# Interface mutations in a minibinder against a TRAF3-like protein

The target is TNF receptor-associated factor 3-like isoform X1 from Malacalcyonacea, possibly a single domain of it.

Target sequence: MPGTKITPEDRKKIDKKFICTSCDMLLCTPMQTQCGHLMCFACLQTLLESSNPRCPTDGTVLEKEKVYTDAFTKRELNGLCLHCTNQGCPWHDTYEALKVSYGGKKEM

Starting binder sequence: SRRVRRELERHGVRLDLGADLDDQGRPEFGARLDFPPSLSPADRQRVSSIVAPQVRRHRRAFRAAVREARRRGVELTPESLWEELRRAAQ

Modelled complex:
């Protein structure tokens, strides 16, 4: 999946490292490139399928076997406090609580 | 391996292993190379290449440990997956 849309206010407050350099949204499943930069899983997969898979940040040629899910950044992401993006919605909670889960709520 | 550890120390890089559940509730292995900001892209690529086989071995061991934990009836949570990762690294 590509990243998650967030409110402009939340975007100003969170660390820029949590924003995917490809889709410009909040990371959903952070993947670390060989050069240490973060992208959403879906964005990285699309890039790896292209004819010229290079890191958007520094142009490093990417190889599928050298990119990994960053579980530590994923945990940091899940703890971010975010607001509901629906107009007029006053809810806020952690990213983890707002995300769709199996057997739980399907949307923010 | 001792060679991988030596190269990580030479360049000041830390290899972090992690585990979690994916969006479908399935066990997910993860890894992160924590590079010093000053490390050049060329050196980052070199370190990444040296480390990749060891990360693949850790992933395989993790998957085997999770399969065994399932046979024993262990509930798979982020916490129990972290324990299985630790166990697999021994």
């Amino acid at each position: 999946m590509p990243g998650t849309k967030i409110t402009p206010e939340d975007r100003k407050k969170i660390d820029k490292k949590f924003i995917c350099t490809s889709c410009d949204m909040l990371l959903c499943t952070p993947m670390q490139t060989q050069c240490g930069h973060l992208m959403c899983f879906a964005c990285l997969q699309t890039l790896l399928e292209s004819s010229n898979p290079r890191c958007p940040t520094d142009g490093t040629v990417l190889e599928k076997e050298k990119v990994y899910t960053d579980a530590f950044t994923k945990r940091e992401l899940n703890g971010l406090c975010l607001h509901c993006t629906n107009q007029g919605c006053p809810w806020h909670d952690t990213y983890e609580a707002l995300k769709v889960s199996y057997g739980g709520k399907k949307e923010m | 391996s001792r060679r991988v550890r030596r190269e990580l120390e030479r360049h000041g890089v830390r290899l972090d292993l992690g585990a979690d559940l994916d969006d479908q509730g399935r066990p997910e292995f993860g890894a992160r190379l924590d590079f010093p900001p000053s490390l050049s892209p060329a050196d980052r690529q070199r370190v990444s290449s040296i480390v990749a086989p060891q990360v693949r071995r850790h992933r395989r061991a993790f998957r085997a440990a999770v399969r065994e934990a399932r046979r024993r009836g262990v509930e798979l949570t982020p916490e129990s997956l972290w324990e299985e990762l630790r166990r697999a690294a021994q």

All structures and outcomes below are computed predictions, and none has been confirmed by experiment.

## The second helix and the aromatic contacts

The first mutant, S48N, is a predicted regression from the starting design. Binder S48 lies in the second helix and rests against target Q34. Asparagine keeps that contact and adds a hydrogen bond to the backbone of target K66. The contacts alone do not explain the decline, though the new bond may not repay the cost of stripping water from an amide. The starting design remains the current lead.

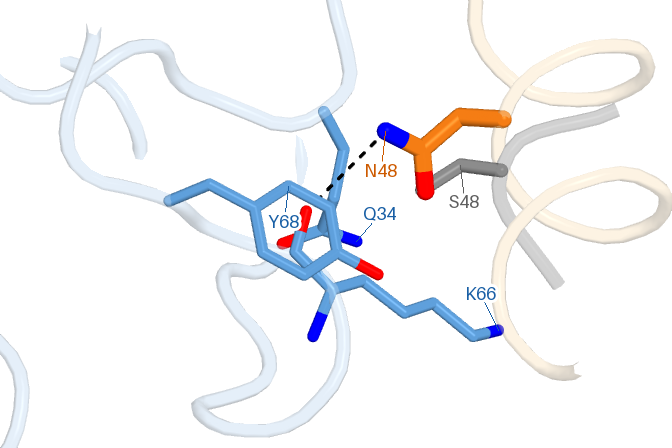
The S48N site with target Q34, K66 and Y68, showing the old side chain in gray, the new one in orange and target residues in blue. Each close-up shows one of several predicted models, with close polar atoms joined by dashes; the text follows the consensus of the predictions, so the two can differ.

With L33F and W82E, the binder is predicted to outperform the current lead. Position 33, in its second strand, keeps a backbone hydrogen bond to target Q32, and the new ring reaches target Y68. In the third helix, binder W82 lay against target F72, whereas glutamate forms a salt bridge with target R75. Binder P41 also gains contact with target D58. Aromatic packing, charge pairing or both could account for the gain, and both mutations are carried forward.

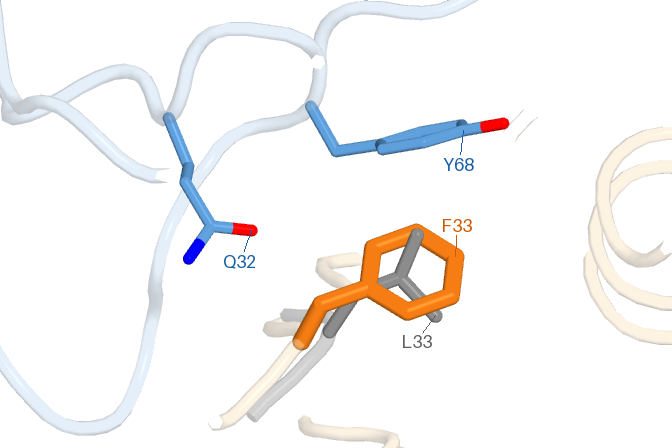
The L33F mutation with target Q32 and Y68.

The combination of D23Y and S49R is computed to be unfavorable. Binder D23, in a loop, only grazes target T29, and tyrosine finds no lasting partner there. In the second helix, arginine gives up the hydrogen bond from binder S49 to target K66. Replacing a hydroxyl with a positive charge near a lysine is a plausible cost, although D23Y may contribute. Neither mutation is kept.

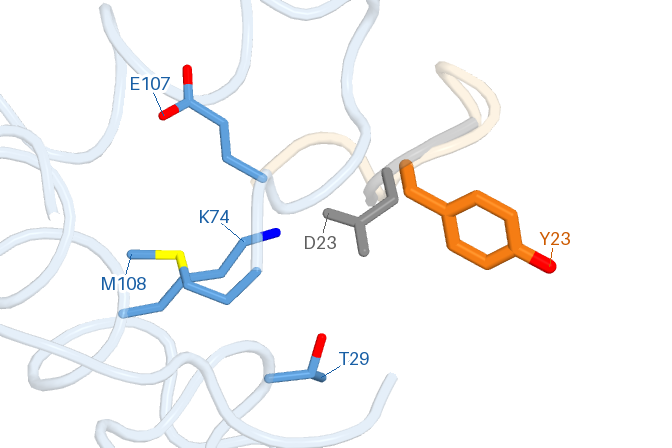
The D23Y mutation with target T29, K74, E107 and M108.

When R32I and E82Q are introduced, the modelled complex is far weaker, and the binder cannot be placed reliably. In the current lead, R32 extends from the second strand across target D70 and F72, while binder E82 pairs with target R75. Isoleucine lacks arginine's reach and charge, and neutral glutamine cannot form a salt bridge. Either loss could matter, and the binder retains R32 and E82.

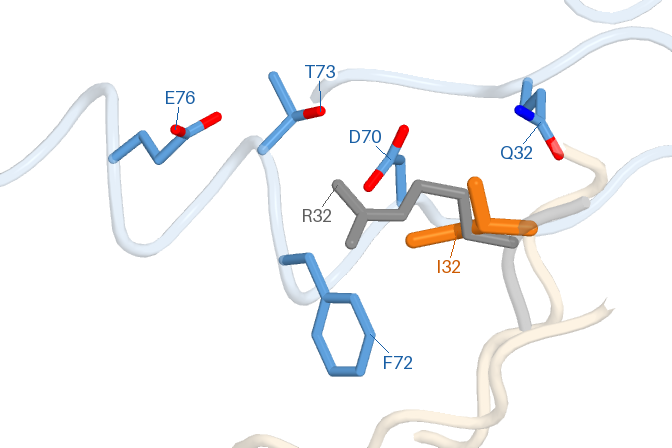
The R32I mutation with target Q32, D70, F72, T73 and E76.

## The helix face opposite target Q34, K66 and Y68

The mutant carrying S48V and R56A is predicted to bind more tightly than the current lead. Valine touches both Q34 and K66 of the target, where serine met only Q34. Binder R56 merely brushed target E65, and alanine makes no persistent contact. Elsewhere, binder E28 loses its hydrogen bond to target T69, and binder F35 and P41 lose contact with target C35 and D58, respectively.

Glutamine and lysine have polar tips but hydrocarbon stems, so a small nonpolar side chain may settle well against them. Alanine could also help by favoring the helix, and the two effects are not separated. Both mutations enter the current lead.

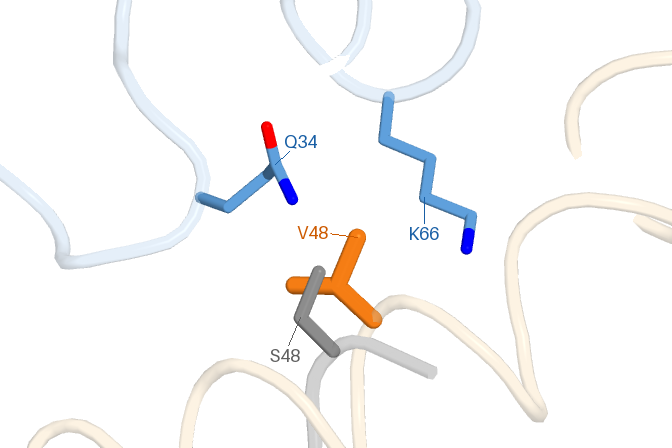
The S48V mutation with target Q34 and K66.

The affinity of the next mutant, Q45H with V48N, is estimated to be far lower than that of the current lead. Histidine loses the contact that binder Q45 made with target T60, and asparagine stays against target Q34 but leaves K66. The hydrogen bond from binder S49 to target K66 disappears, as does the packing of binder F33 against target Y68. New contacts from binder E28, F29 and F35 apparently do not compensate. Asparagine at position 48 again accompanies a decline, and the pair is discarded.

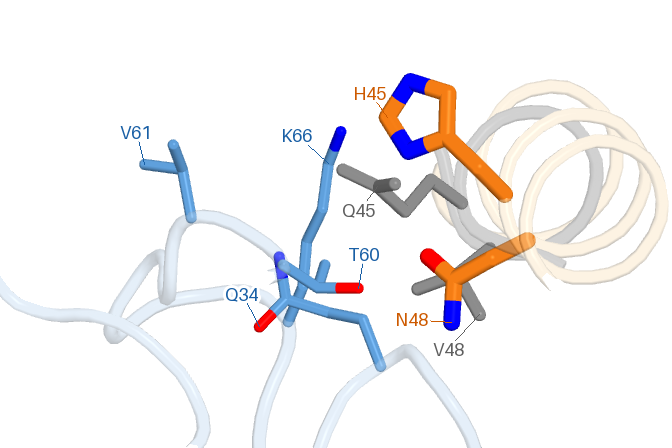
The V48N and Q45H mutations with target Q34, T60, V61 and K66.

Together, A52I and V55F give a large predicted regression, with no trustworthy arrangement of the complex. In the current lead, A52 lightly touches target K66 and Y68, and binder V55 sits against the Y68 ring. Both replacements add bulk to the same helix face, which suggests that there is little room at one or both sites. The smaller residues stay.

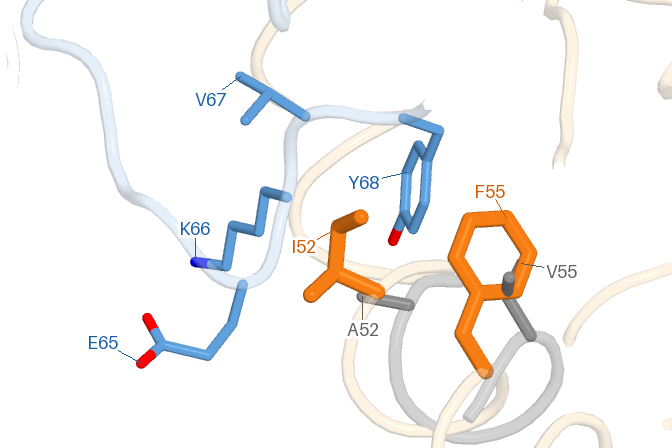
The A52I and V55F mutant laid onto the earlier design's pose, with target E65, K66, V67 and Y68.

## The strands and the region around target R75

With A31P, the binder is expected to underperform the current lead by a wide margin. Binder A31, in the second strand, touches target Y68 and shares a backbone-to-backbone hydrogen bond with target T69. Proline preserves the Y68 contact, but the hydrogen bond is lost and the binder shifts. Proline has no amide hydrogen and restricts backbone geometry, so it probably disrupts this strand-like pairing. Alanine is retained.

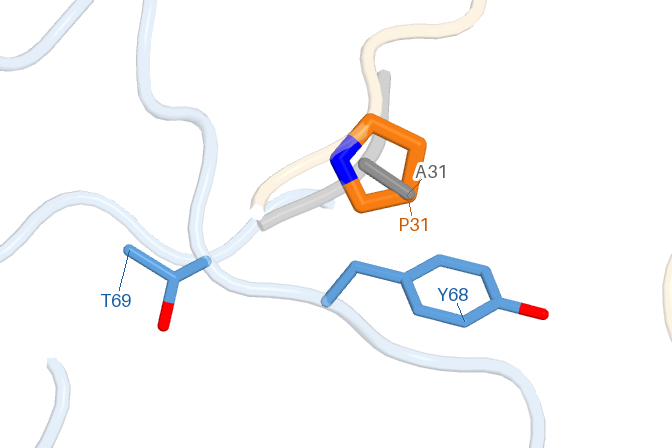
The A31P mutation with target Y68 and T69.

F33D is predicted to be strongly unfavorable. Binder F33 supplies a backbone hydrogen bond to target Q32 and a ring against target Y68. With aspartate both vanish, and the binder adopts a different pose in which D33 pairs with target R75. A small charged group is probably a poor substitute for the ring, and a salt bridge in a rearranged complex need not signal progress. The binder keeps F33.

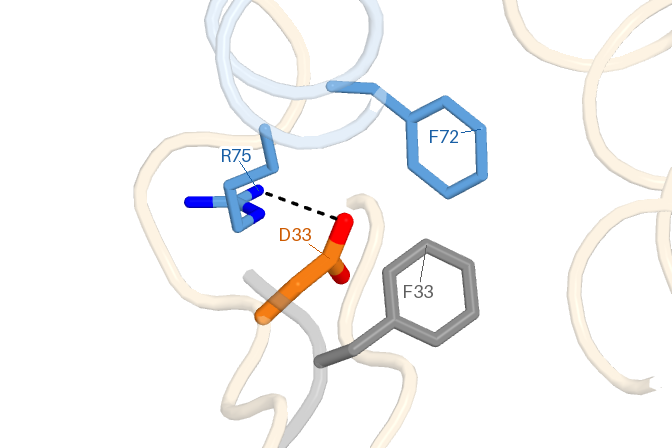
The F33D mutation with target F72 and R75, with the old binder laid onto the new pose.

When L17K and E82D are introduced, the predicted complex is weaker. Position 17, in the binder's first strand, makes only glancing contact with target F72 as either residue, and aspartate at binder position 82 still pairs with target R75. The contacts therefore leave the result unexplained. The shorter acid may pair less comfortably, or lysine may unsettle the strand. Neither mutation is adopted.

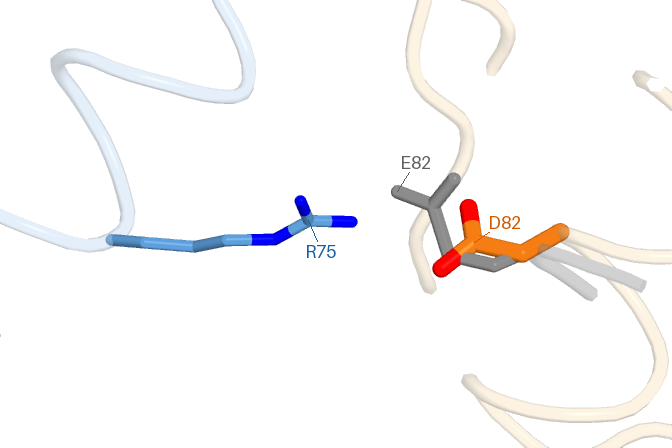
The E82D mutation with target R75.

## Along the second helix

The V55Y mutant is predicted to bind far less tightly than the current lead. Tyrosine lies against target Y68 just as valine does, so no lost contact accounts for the drop. This single mutation does show that a large ring at binder position 55 can be costly by itself. It agrees with the earlier mutant containing V55F and suggests a preference for a compact side chain. Valine stays.

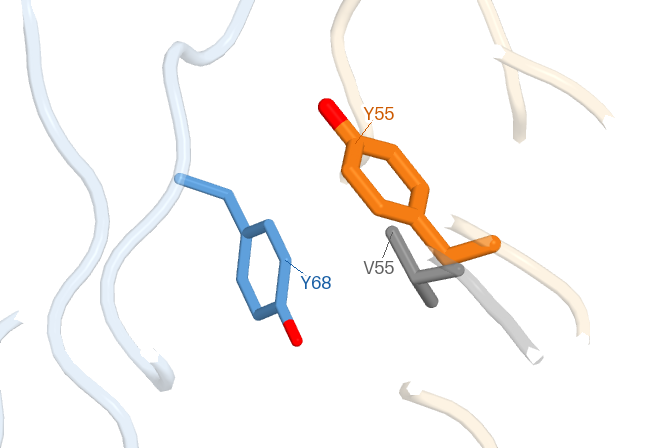
The V55Y mutation with target Y68.

The affinity of the Q45D mutant is estimated to be higher than that of the current lead. Binder Q45 touched only target T60. Aspartate preserves that contact, rests against and hydrogen bonds to target Q34, and forms a salt bridge with target K66. Binder P41 also regains target D58. The carboxylate lies near the like charge of target E63, but the new attractions appear to outweigh any repulsion. Since it is the only mutation, Q45D takes the credit and is carried forward.

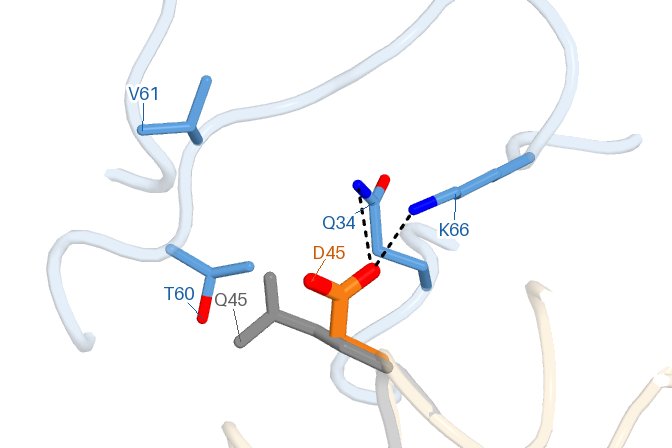
The Q45D mutation with target Q34, T60, V61 and K66.

## The second strand beside target T69

F29V is a predicted regression from the current lead. Binder F29 only skims target T69, and valine has no stable target contact. Its neighbor E28, however, loses both its packing against target T69 and its salt bridge to target K74, which pairs with binder D20 instead. Binder D45 also leaves target T60. The ring may help position the strand, so even a residue with little direct contact can matter. F29 is kept.

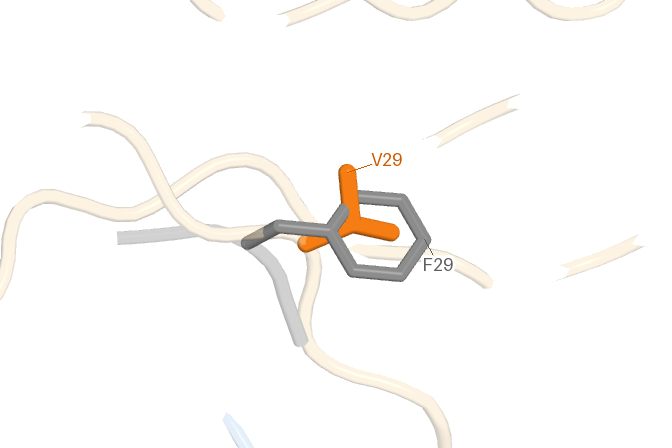
The F29V mutation, with no target residue close enough to be drawn.

With A31Q, the binder is computed to underperform the current lead severely. Glutamine maintains both the backbone hydrogen bond with target T69 and the contact with target Y68, and binder E28 gains a hydrogen bond to T69. Yet binder F33 parts from target Y68, and binder D45 from target T60. The longer side chain may crowd the packing around Y68. Taken with A31P, this suggests that the position needs both an ordinary backbone and a small side chain, and alanine remains.

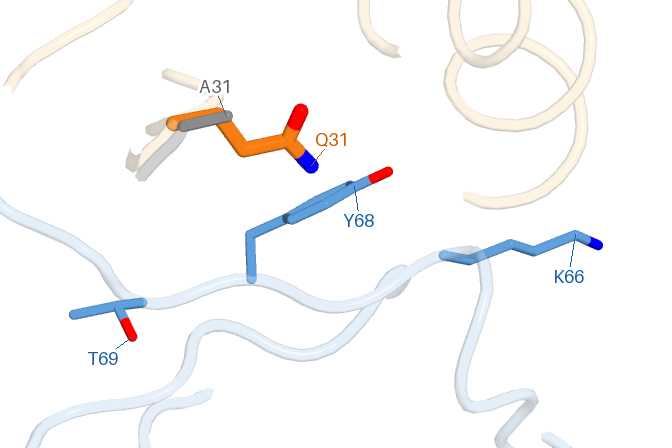
The A31Q mutation with target K66, Y68 and T69.

## The surface around target Q34, C35 and T60

Combining F33Y with R44H is predicted to be highly unfavorable and leaves the binder's placement uncertain. In the current lead, R44 of the second helix lies against target C35 and hydrogen bonds to its backbone, which the shorter histidine may not reach. Tyrosine at binder position 33 adds a hydroxyl to the ring that meets target Y68, possibly with no room or partner for it. The cause cannot be assigned to either mutation, and both are dropped.

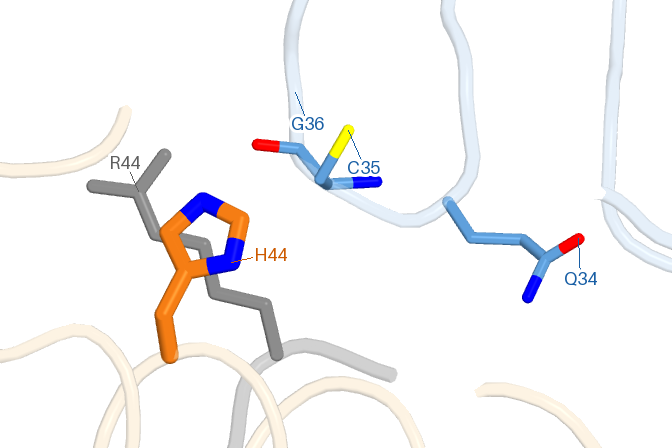
The R44H mutation with target Q34, C35 and G36.

When A19Q and P41L are introduced, the modelled complex is weaker. In the first strand, binder A19 makes a backbone hydrogen bond to target R75 that is absent with glutamine. In the second helix, leucine touches target D58 as proline did. Binder D45 loses its packing against target Q34 and T60, binder E28 slips off target T69, and binder D23 approaches the like-charged target E96. Such scattered changes suggest a subtly altered fit, which either mutation could cause. The current lead is unchanged.

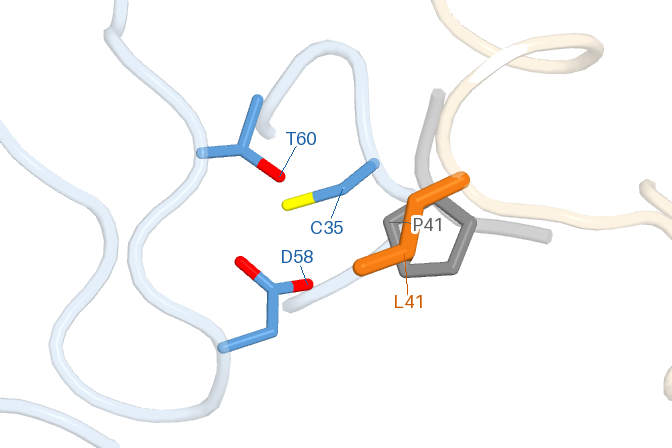
The P41L mutation with target C35, D58 and T60.

The mutant carrying V48Y and S49Q is predicted to bind far less tightly, and no dependable binding mode emerges. In the current lead, V48 fits against target Q34 and K66, while binder S49 hydrogen bonds to that same lysine. Both replacements are larger and may hold the helix away from the target, although their separate effects are unknown. The binder keeps V48 and S49.

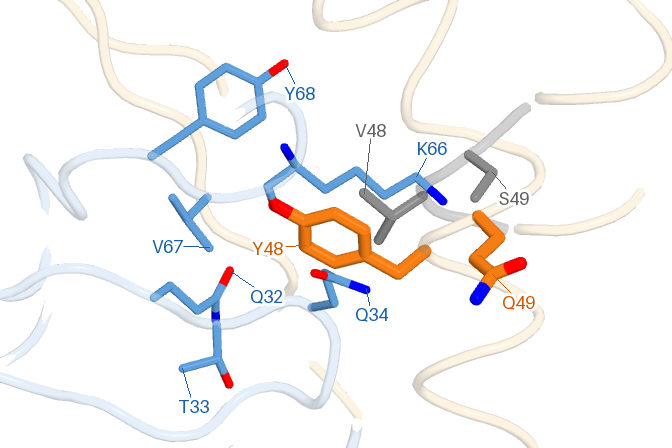
The V48Y and S49Q mutations with target Q32, T33, Q34, K66, V67 and Y68.

The affinity of the D45L mutant is estimated to be lower than that of the current lead. Leucine still touches target Q34 and T60 and removes the like-charge approach to target E63, but it forfeits the hydrogen bond to Q34 and the salt bridge with target K66. Binder P41 loses target D58, while binder D20 pairs with target K74. Because the local packing survives, aspartate's advantage probably comes from its polar interactions. D45 is retained.

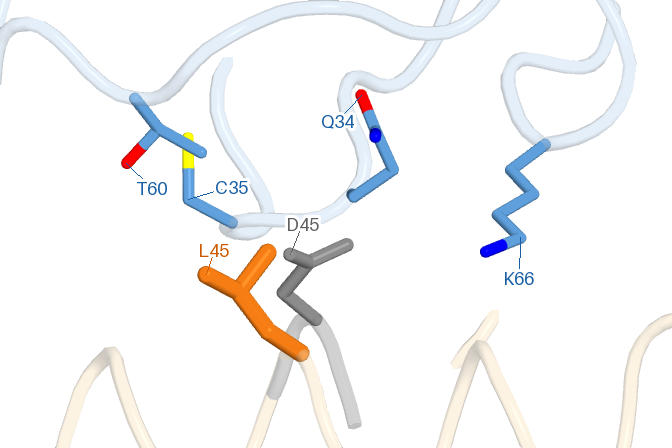
The D45L mutation with target Q34, C35, T60 and K66.

## The whole interface

The best design overall carries L33F, Q45D, S48V, R56A and W82E. It is predicted to bind far better than the starting design, and its interface is modelled with confidence.

Final binder sequence: SRRVRRELERHGVRLDLGADLDDQGRPEFGARFDFPPSLSPADRDRVVSIVAPQVARHRRAFRAAVREARRRGVELTPESLEEELRRAAQ

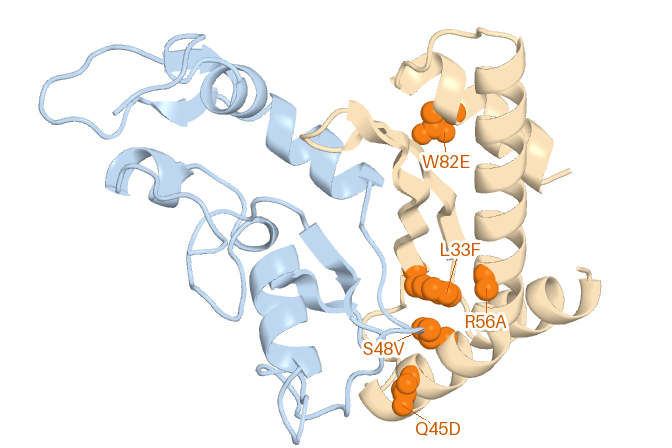
The final complex, with the target in pale blue, the binder in pale orange and side chains that differ from the start as orange spheres.

In the binder's second strand, the predictions favor alanine at 31, pairing with the backbone of target T69, and phenylalanine at 33 against target Y68. Binder R32 spans target D70 and F72, and binder E28 pairs with target K74, perhaps supported by the neighboring F29. The first strand adds contact from D16 to target F72 and backbone hydrogen bonds from A19 and L21 to target R75 and K74. Glutamate at binder position 82 also suits target R75, although it is never tested alone.

Along the second helix, the predictions favor compact side chains around target Q34 and K66: aspartate at 45, a small nonpolar residue at 48 and serine at 49. These are flanked by binder R44, reaching the backbone of target C35, and binder V55 against target Y68.

Single mutations argue against proline or glutamine at binder position 31, aspartate at 33, valine at 29, leucine in place of aspartate at 45, asparagine at 48 and tyrosine at 55. Paired mutations caution, less specifically, against bulky residues at 48, 49 and 52 and against replacing the arginines at 32 and 44. Overall, the predictions favor intact backbone pairing, a close-fitting helix face and acidic groups within reach of target K66, K74 and R75.